# A minibinder along a strand of a Pseudomonas fimbrial protein

The binder covers an extended strand near the N-terminus of a Pseudomonas fimbrial protein, together with the loops at either end and a few residues from farther along the chain. Valine and isoleucine make much of this surface hydrophobic, with lysines in between.

Target sequence: MTRMRRFLLATLLTCAGSVQAVEPKVVTIKGVVYAAIPCVINDNKPITAAFGDVLIAAIDGHYKTITLNYTLDCARSASRELQMQVRGNSAGFDPASLQVQGFDNLGIALTKDGTPLAINTWSDFDTDKQPLLQAVLVKSNAGEVKAGSFSAGATLMVDYR

Starting binder, 87 residues: MRVVIGYEDEELGYSDELEIEYDPDEIPYGPDEFEVELEISEKAADRLVRKIQERFAERGLAARVLVEDEDGNEKEYPPLSNALRNR

The predicted pose of the binder on its target:
Amino acid sequence: MTRMRRFLLATLLTCAGSVQAVEPKVVTIKGVVYAAIPCVINDNKPITAAFGDVLIAAIDGHYKTITLNYTLDCARSASRELQMQVRGNSAGFDPASLQVQGFDNLGIALTKDGTPLAINTWSDFDTDKQPLLQAVLVKSNAGEVKAGSFSAGATLMVDYR
Amino acid sequence: MRVVIGYEDEELGYSDELEIEYDPDEIPYGPDEFEVELEISEKAADRLVRKIQERFAERGLAARVLVEDEDGNEKEYPPLSNALRNR
């Protein structure tokens, strides 16, 4: 290993307030390496769910609650302590709910193990127990919900705490 | 298994390679650790750590890194993708 030694002798530019040549140092580089993504979500396939035919008048935050069928394979995880989040566009009338595309007064509320799960918010879970995720329609009291086909999209994210 | 990382140190005027050995079979069940010792300038160390983290990221792995010099000064480097998270 060749070292550049004593560099002030070779300095063509006078360093007013001179900077000394940097002496090499021995360093120790230590690292911890782990899986960047702790779980494989649903075998990398989209999670899909359908409410079926919905009576608008019956939408009350409980009507036609559905279970999201999905898998988590967290065998690669470096930690049992994880968190999950559903990311998506918030409904204007209910920021905790997912916006239904093209419907200002219709949203989707989520629960995790029976507890409300606000979208765009991390929620803790352990690798030993996959959370039960459920979805239900919610509507605004401030206007009509139009008839028609509807859909919404979101991203389920899993990370280390 | 080995990760080989070429690097340059303009302050010391050389190029070299760093070899890091890790056990890919242990990663699915928990973290693995590495430790290497070398002579390098601080500026080149910053770039080398980034290259280390990038090389592990190419394999779907995160690397948290600590650099300690002979005077006991320490610098921590969070995983390269941590700030972007889930990208």

The structures and effects described here come from a structural model, so they are plausible predictions that no experiment has checked.

The binder's third and fourth strands run along opposite edges of target K25 to A35, pairing with it through backbone hydrogen bonds. Binder I27, F34, F56 and L61 gather around target V33, while binder E68, D69 and R85 form salt bridges with target K30, K25 and D159, respectively. Each step mutates the current lead and is compared with it.

## Step 1: E35F and A63L

This pair is computed to be unfavorable. On the third strand, F35 keeps the glutamate's contact with target K30 but loses target T28. On the fourth, L63 presses against target G31, V32 and V33, where alanine made only glancing contact. The binder repositions, and its V67 leaves target I29. Either mutation could be responsible, and neither is kept.

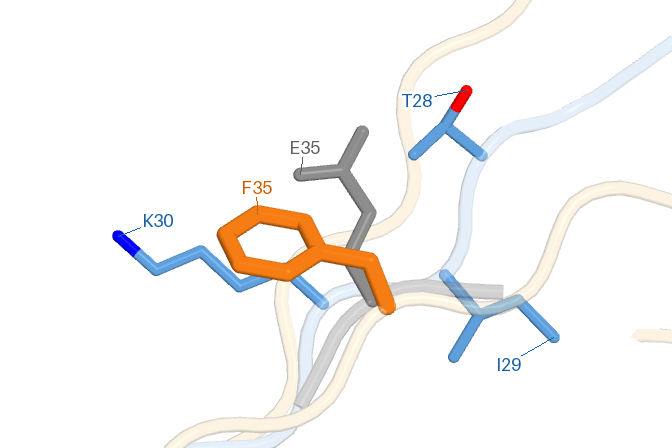
E35F near target T28, I29 and K30, with the old binder overlaid on the new pose (old side chain gray, new orange, target residues blue). Throughout, dashed lines are the polar contacts of just the one model drawn; some don't hold up in repeat predictions, and the text doesn't count them.

## Step 2: E33V

The calculation is indifferent to E33V. This third-strand glutamate only grazes target G31 and V32. Valine does likewise and, as the binder settles differently, also brushes target R3 to R6. Such light contacts apparently count for little.

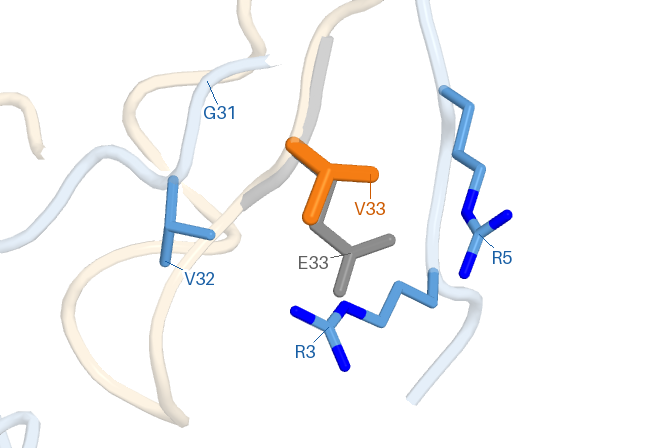
E33V with target R3, R5, G31 and V32, the old binder overlaid on the new pose.

## Step 3: E33F and R64I

Predicted binding is essentially unchanged. F33 now rests against target V32, while I64, on the fourth strand, gives up the arginine's side-chain contact there. It retains the backbone hydrogen bond and the contact with target Y34, so the pair may simply trade one contact for another.

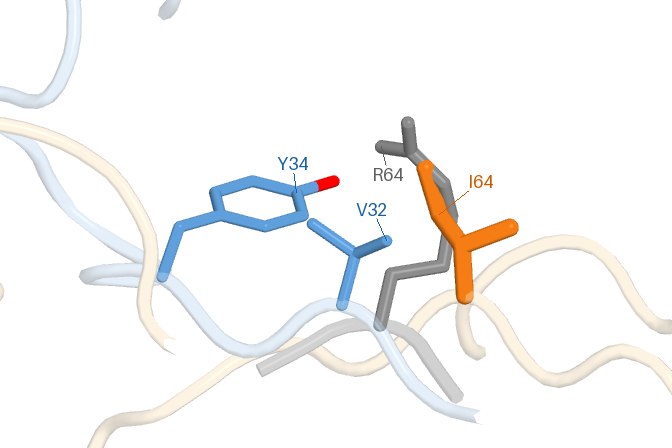
R64I beside target V32 and Y34.

## Step 4: Y29F and L66W

These mutations are computed to be neutral together. Position 29, in the first helix, only skims the loop around target S77 with either ring. W66 keeps its backbone bond to target K30 and spreads over K30, G31 and V32, but binder R64 loses its side-chain contact with that valine, perhaps offsetting the gain.

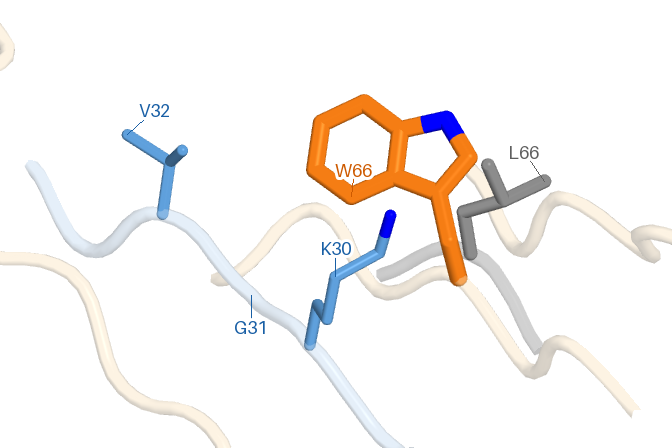
L66W beside target K30, G31 and V32.

## Step 5: Y29F and V36F

The calculation neither favors nor disfavors this pair. F29 has no lasting contact with the target. F36, on the third strand, adds side-chain contact with target I29 to its backbone bond, but the binder moves and its I40 loses target V27. The starting design remains the current lead.

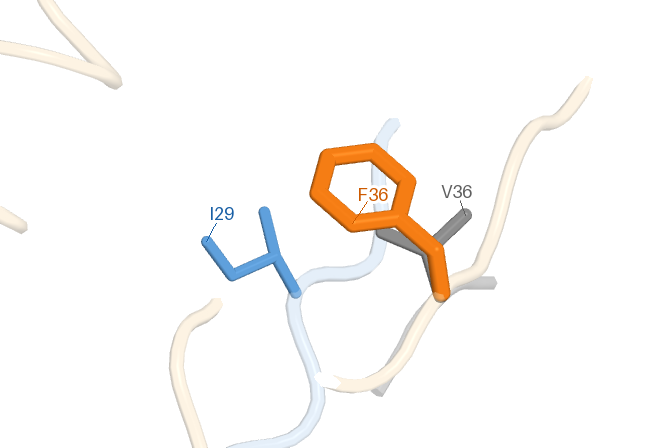
V36F next to target I29.

## Step 6: E33T

E33T leaves predicted binding about where it was. Threonine suits a strand, but like glutamate it only skims target G31 and V32, so removing the charge changes little.

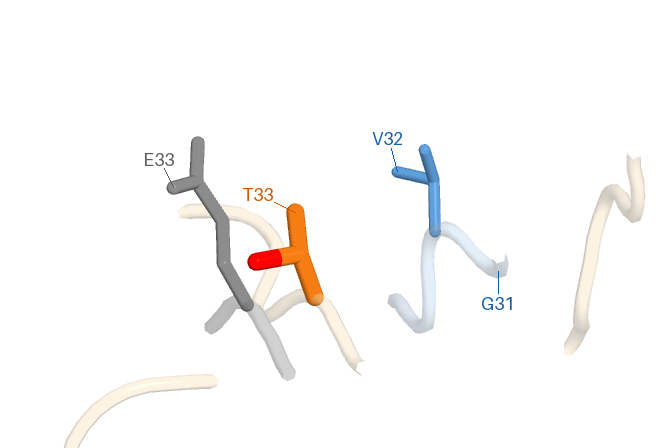
E33T near target G31 and V32.

## Step 7: F34L

F34L is computed to make no real difference. Leucine preserves the backbone bond and contact with target G31, while losing the ring's reach to target K30 and V33. A smaller hydrophobic side chain seems sufficient here.

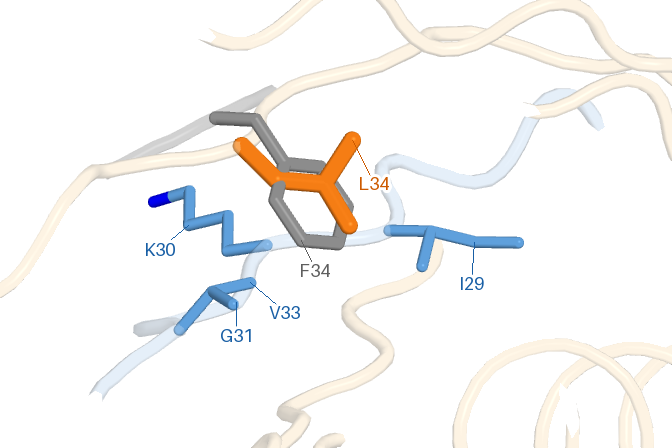
F34L with target I29, K30, G31 and V33.

## Step 8: E19L and L38Q

The double mutant is predicted to bind more tightly and becomes the current lead. Position 19, on the second strand, stays clear of the target. Q38, on the third, keeps the backbone bond to target V27 but loses the leucine's contact with target I29, and binder E70 loses its bond to target V26. These losses do not explain the gain, and neither mutation can be credited alone.

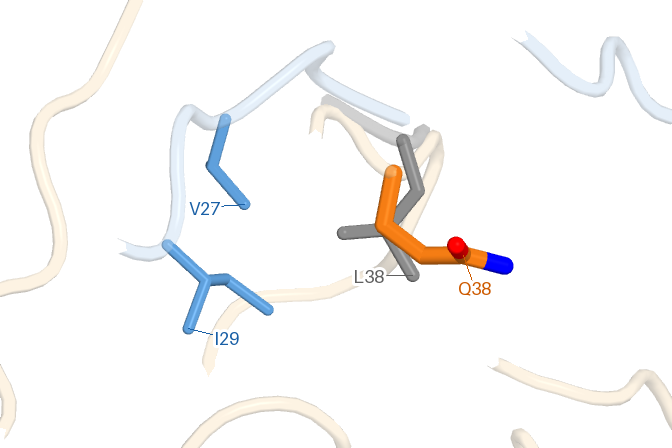
L38Q near target V27 and I29, the old binder overlaid on the new pose.

## Step 9: A63L

On its own, A63L is strongly disfavored by the calculation and is dropped. The alanine sits just within reach of target V32 and V33, whereas with leucine the model cannot place the binder reliably. Crowding in this version of the interface is possible, but there are no dependable contacts to confirm it.

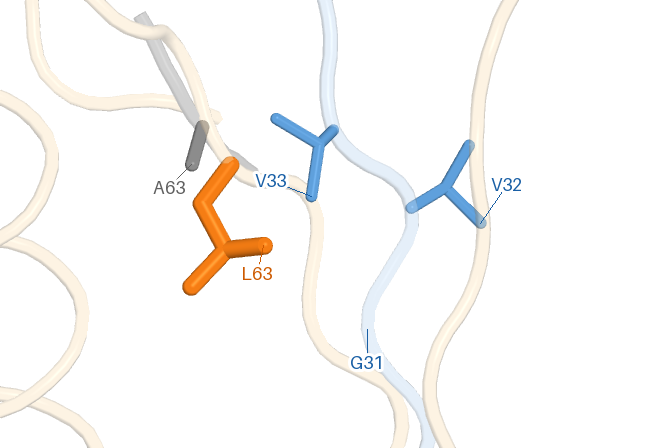
A63L with target G31, V32 and V33.

## Step 10: D32V

D32V is computed to be favorable and joins the current lead. At the start of the third strand, aspartate offered only a backbone bond to target V33; valine keeps it and adds side-chain contact. Replacing a charge with a strand-favoring hydrophobic residue probably suits this nonpolar spot.

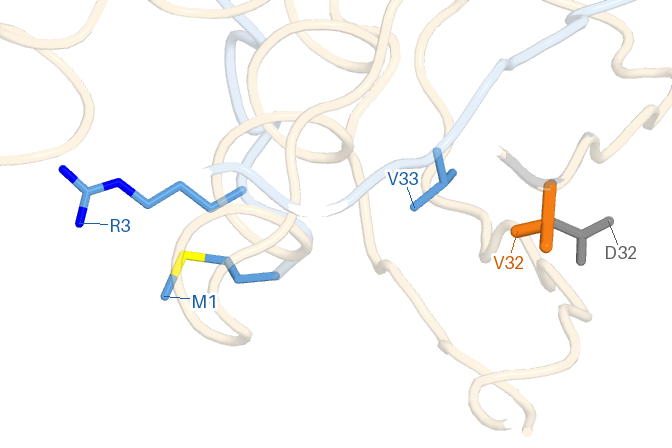
D32V with target M1, R3 and V33.

## Step 11: L12F

No appreciable change in binding is predicted for L12F. This loop leucine lies against target V22 and P24, and phenylalanine exchanges V22 for E23. The ring seems to relocate the contact without improving it.

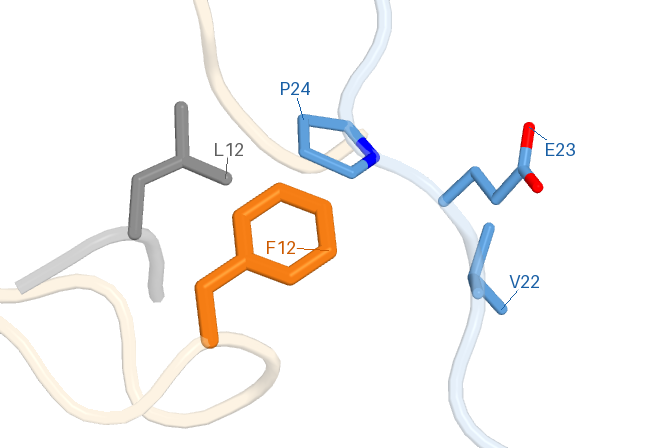
L12F beside target V22, E23 and P24.

## Step 12: L66E

The calculation treats L66E as neutral. The backbone bond to target K30 survives, but the leucine's side-chain contact goes, and binder F34 meets that lysine instead. Despite its complementary charge, E66 forms no salt bridge.

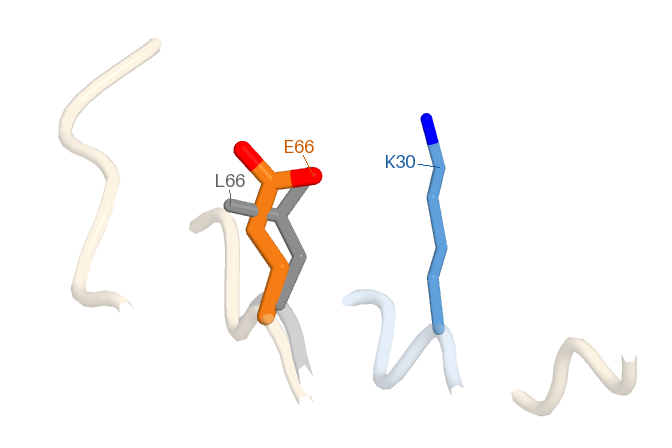
L66E next to target K30.

## Step 13: E33D and F34K

This variant is predicted to bind far more weakly and is discarded. No trustworthy arrangement emerges for the complex. In the current lead, E33 is peripheral while F34 lies against target G31 and V33. A lysine in that hydrophobic setting is the likelier problem, although aspartate is a poor strand former and may contribute.

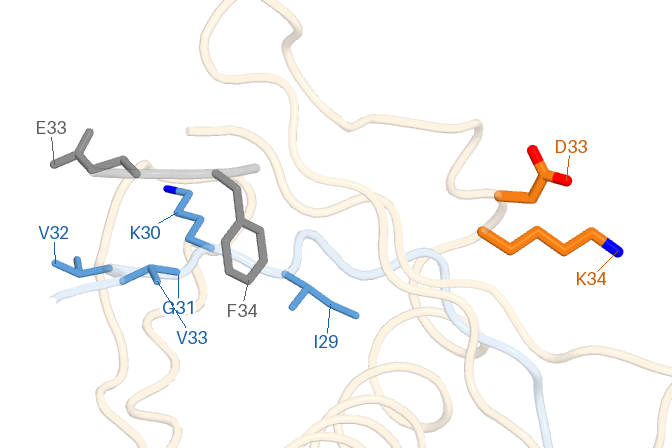
F34K and E33D with target I29 through V33, the variant overlaid on the earlier design's pose.

## Step 14: V65Y

V65Y is computed to be highly unfavorable and is not kept. The fourth-strand valine lightly touches target I29, K30 and G31, and tyrosine bears directly on them. The binder is displaced: its V32 now bonds to target G31 and its F34 to target I29, each two residues from its earlier partner. The bulky ring appears to push the strands out of register.

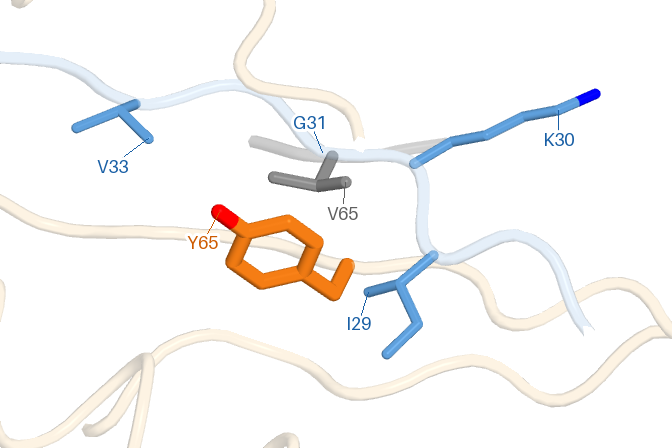
V65Y with target I29, K30, G31 and V33.

## Step 15: A62N

The calculation favors A62N, and it is carried forward. On the fourth strand, asparagine retains the alanine's backbone bond and contact with target Y34 and also reaches target A36. Binder R85 gains a hydrogen bond to the backbone of that same A36, so this end of the target strand seems better secured.

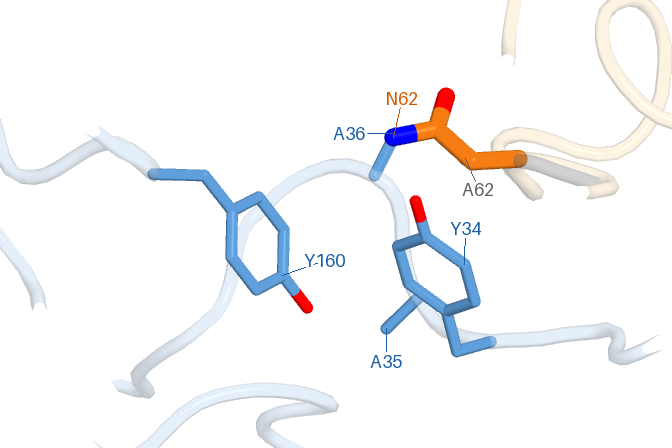
A62N with target Y34, A35, A36 and Y160.

## Step 16: A63L

This time A63L is computed to be neutral, and the alanine stays. Leucine fits against target G31 and V32, but binder L61 loses target Y34, binder V67 loses target I29, and the R85 bond to target A36 disappears. The current lead has acquired D32V and A62N since step 9, so tolerance of leucine seems to depend on its surroundings.

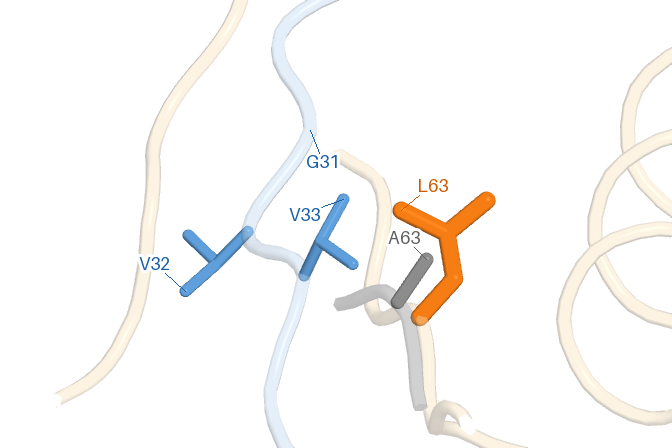
A63L beside target G31, V32 and V33.

## Step 17: P24E

P24E has no clear effect on predicted binding. Neither proline nor glutamate at this position in the first helix makes lasting contact with the target, which fits the result.

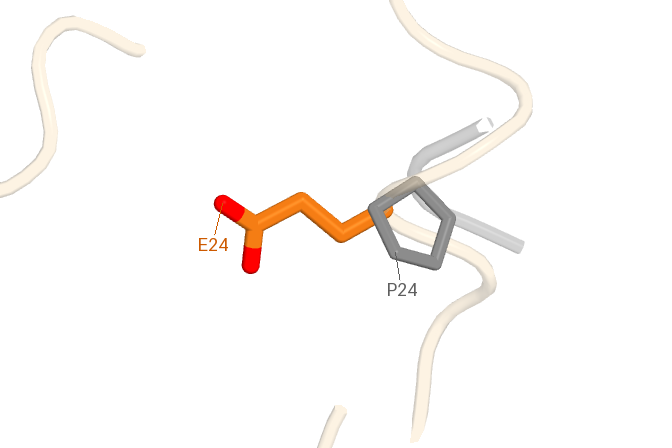
P24E, with no target residue close enough to be drawn.

## Step 18: V32A and F56W

The pair is heavily disfavored by the calculation. Binder A32 keeps the backbone bond to target V33, and W56, in the second helix, touches that valine as phenylalanine did. Binder L61 loses target Y34, and R85 loses its bond to target A36. These modest changes hardly explain so large an effect; weaker strand propensity or tryptophan's bulk could be involved.

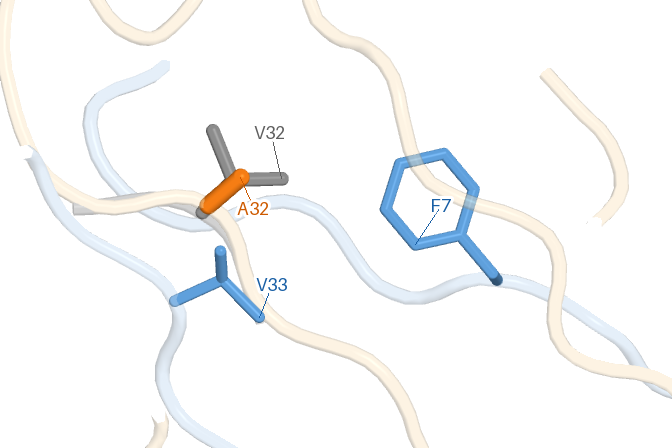
V32A with target F7 and V33, the old binder overlaid on the new pose.

## What this target wants

The best design is the one from step 15, carrying E19L, D32V, L38Q and A62N. It is predicted to bind much more tightly than the starting binder, with a confidently modelled interface.

Final binder: MRVVIGYEDEELGYSDELLIEYDPDEIPYGPVEFEVEQEISEKAADRLVRKIQERFAERGLNARVLVEDEDGNEKEYPPLSNALRNR

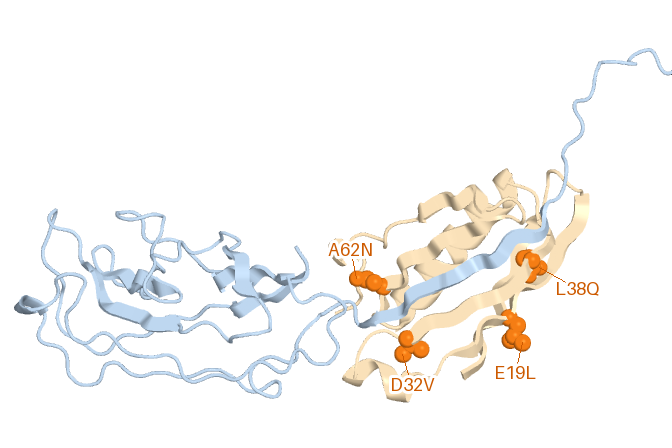
The final complex, with the target pale blue, the binder pale orange and side chains that differ from the start as orange spheres.

The predictions favor backbone pairing along both edges of the target strand, through the even-numbered binder positions from 32 to 40 and from 60 to 68. Around target V33, they favor hydrophobic residues at binder 27, 34, 56 and 61, with either phenylalanine or leucine at 34. Valine is preferred to aspartate at 32, possibly for its strand propensity, since its side-chain contact does not persist in the final model. Asparagine at 62 suits target Y34 and A36.

Binder I40 and V67 cover target V27, and V67 also meets target I29. Binder E68, D69 and R85 retain their complementary charges throughout the final interface, though they were never varied. L19 and Q38 are supported only as a pair.

Positions 33 and 66 accept varied chemistry, and extra contact alone is no assurance of a predicted gain. The calculations argue for keeping 63 and 65 small, since leucine at 63 is at best neutral and tyrosine at 65 disturbs the strand pairing. They also argue against combining E33D with F34K, or V32A with F56W.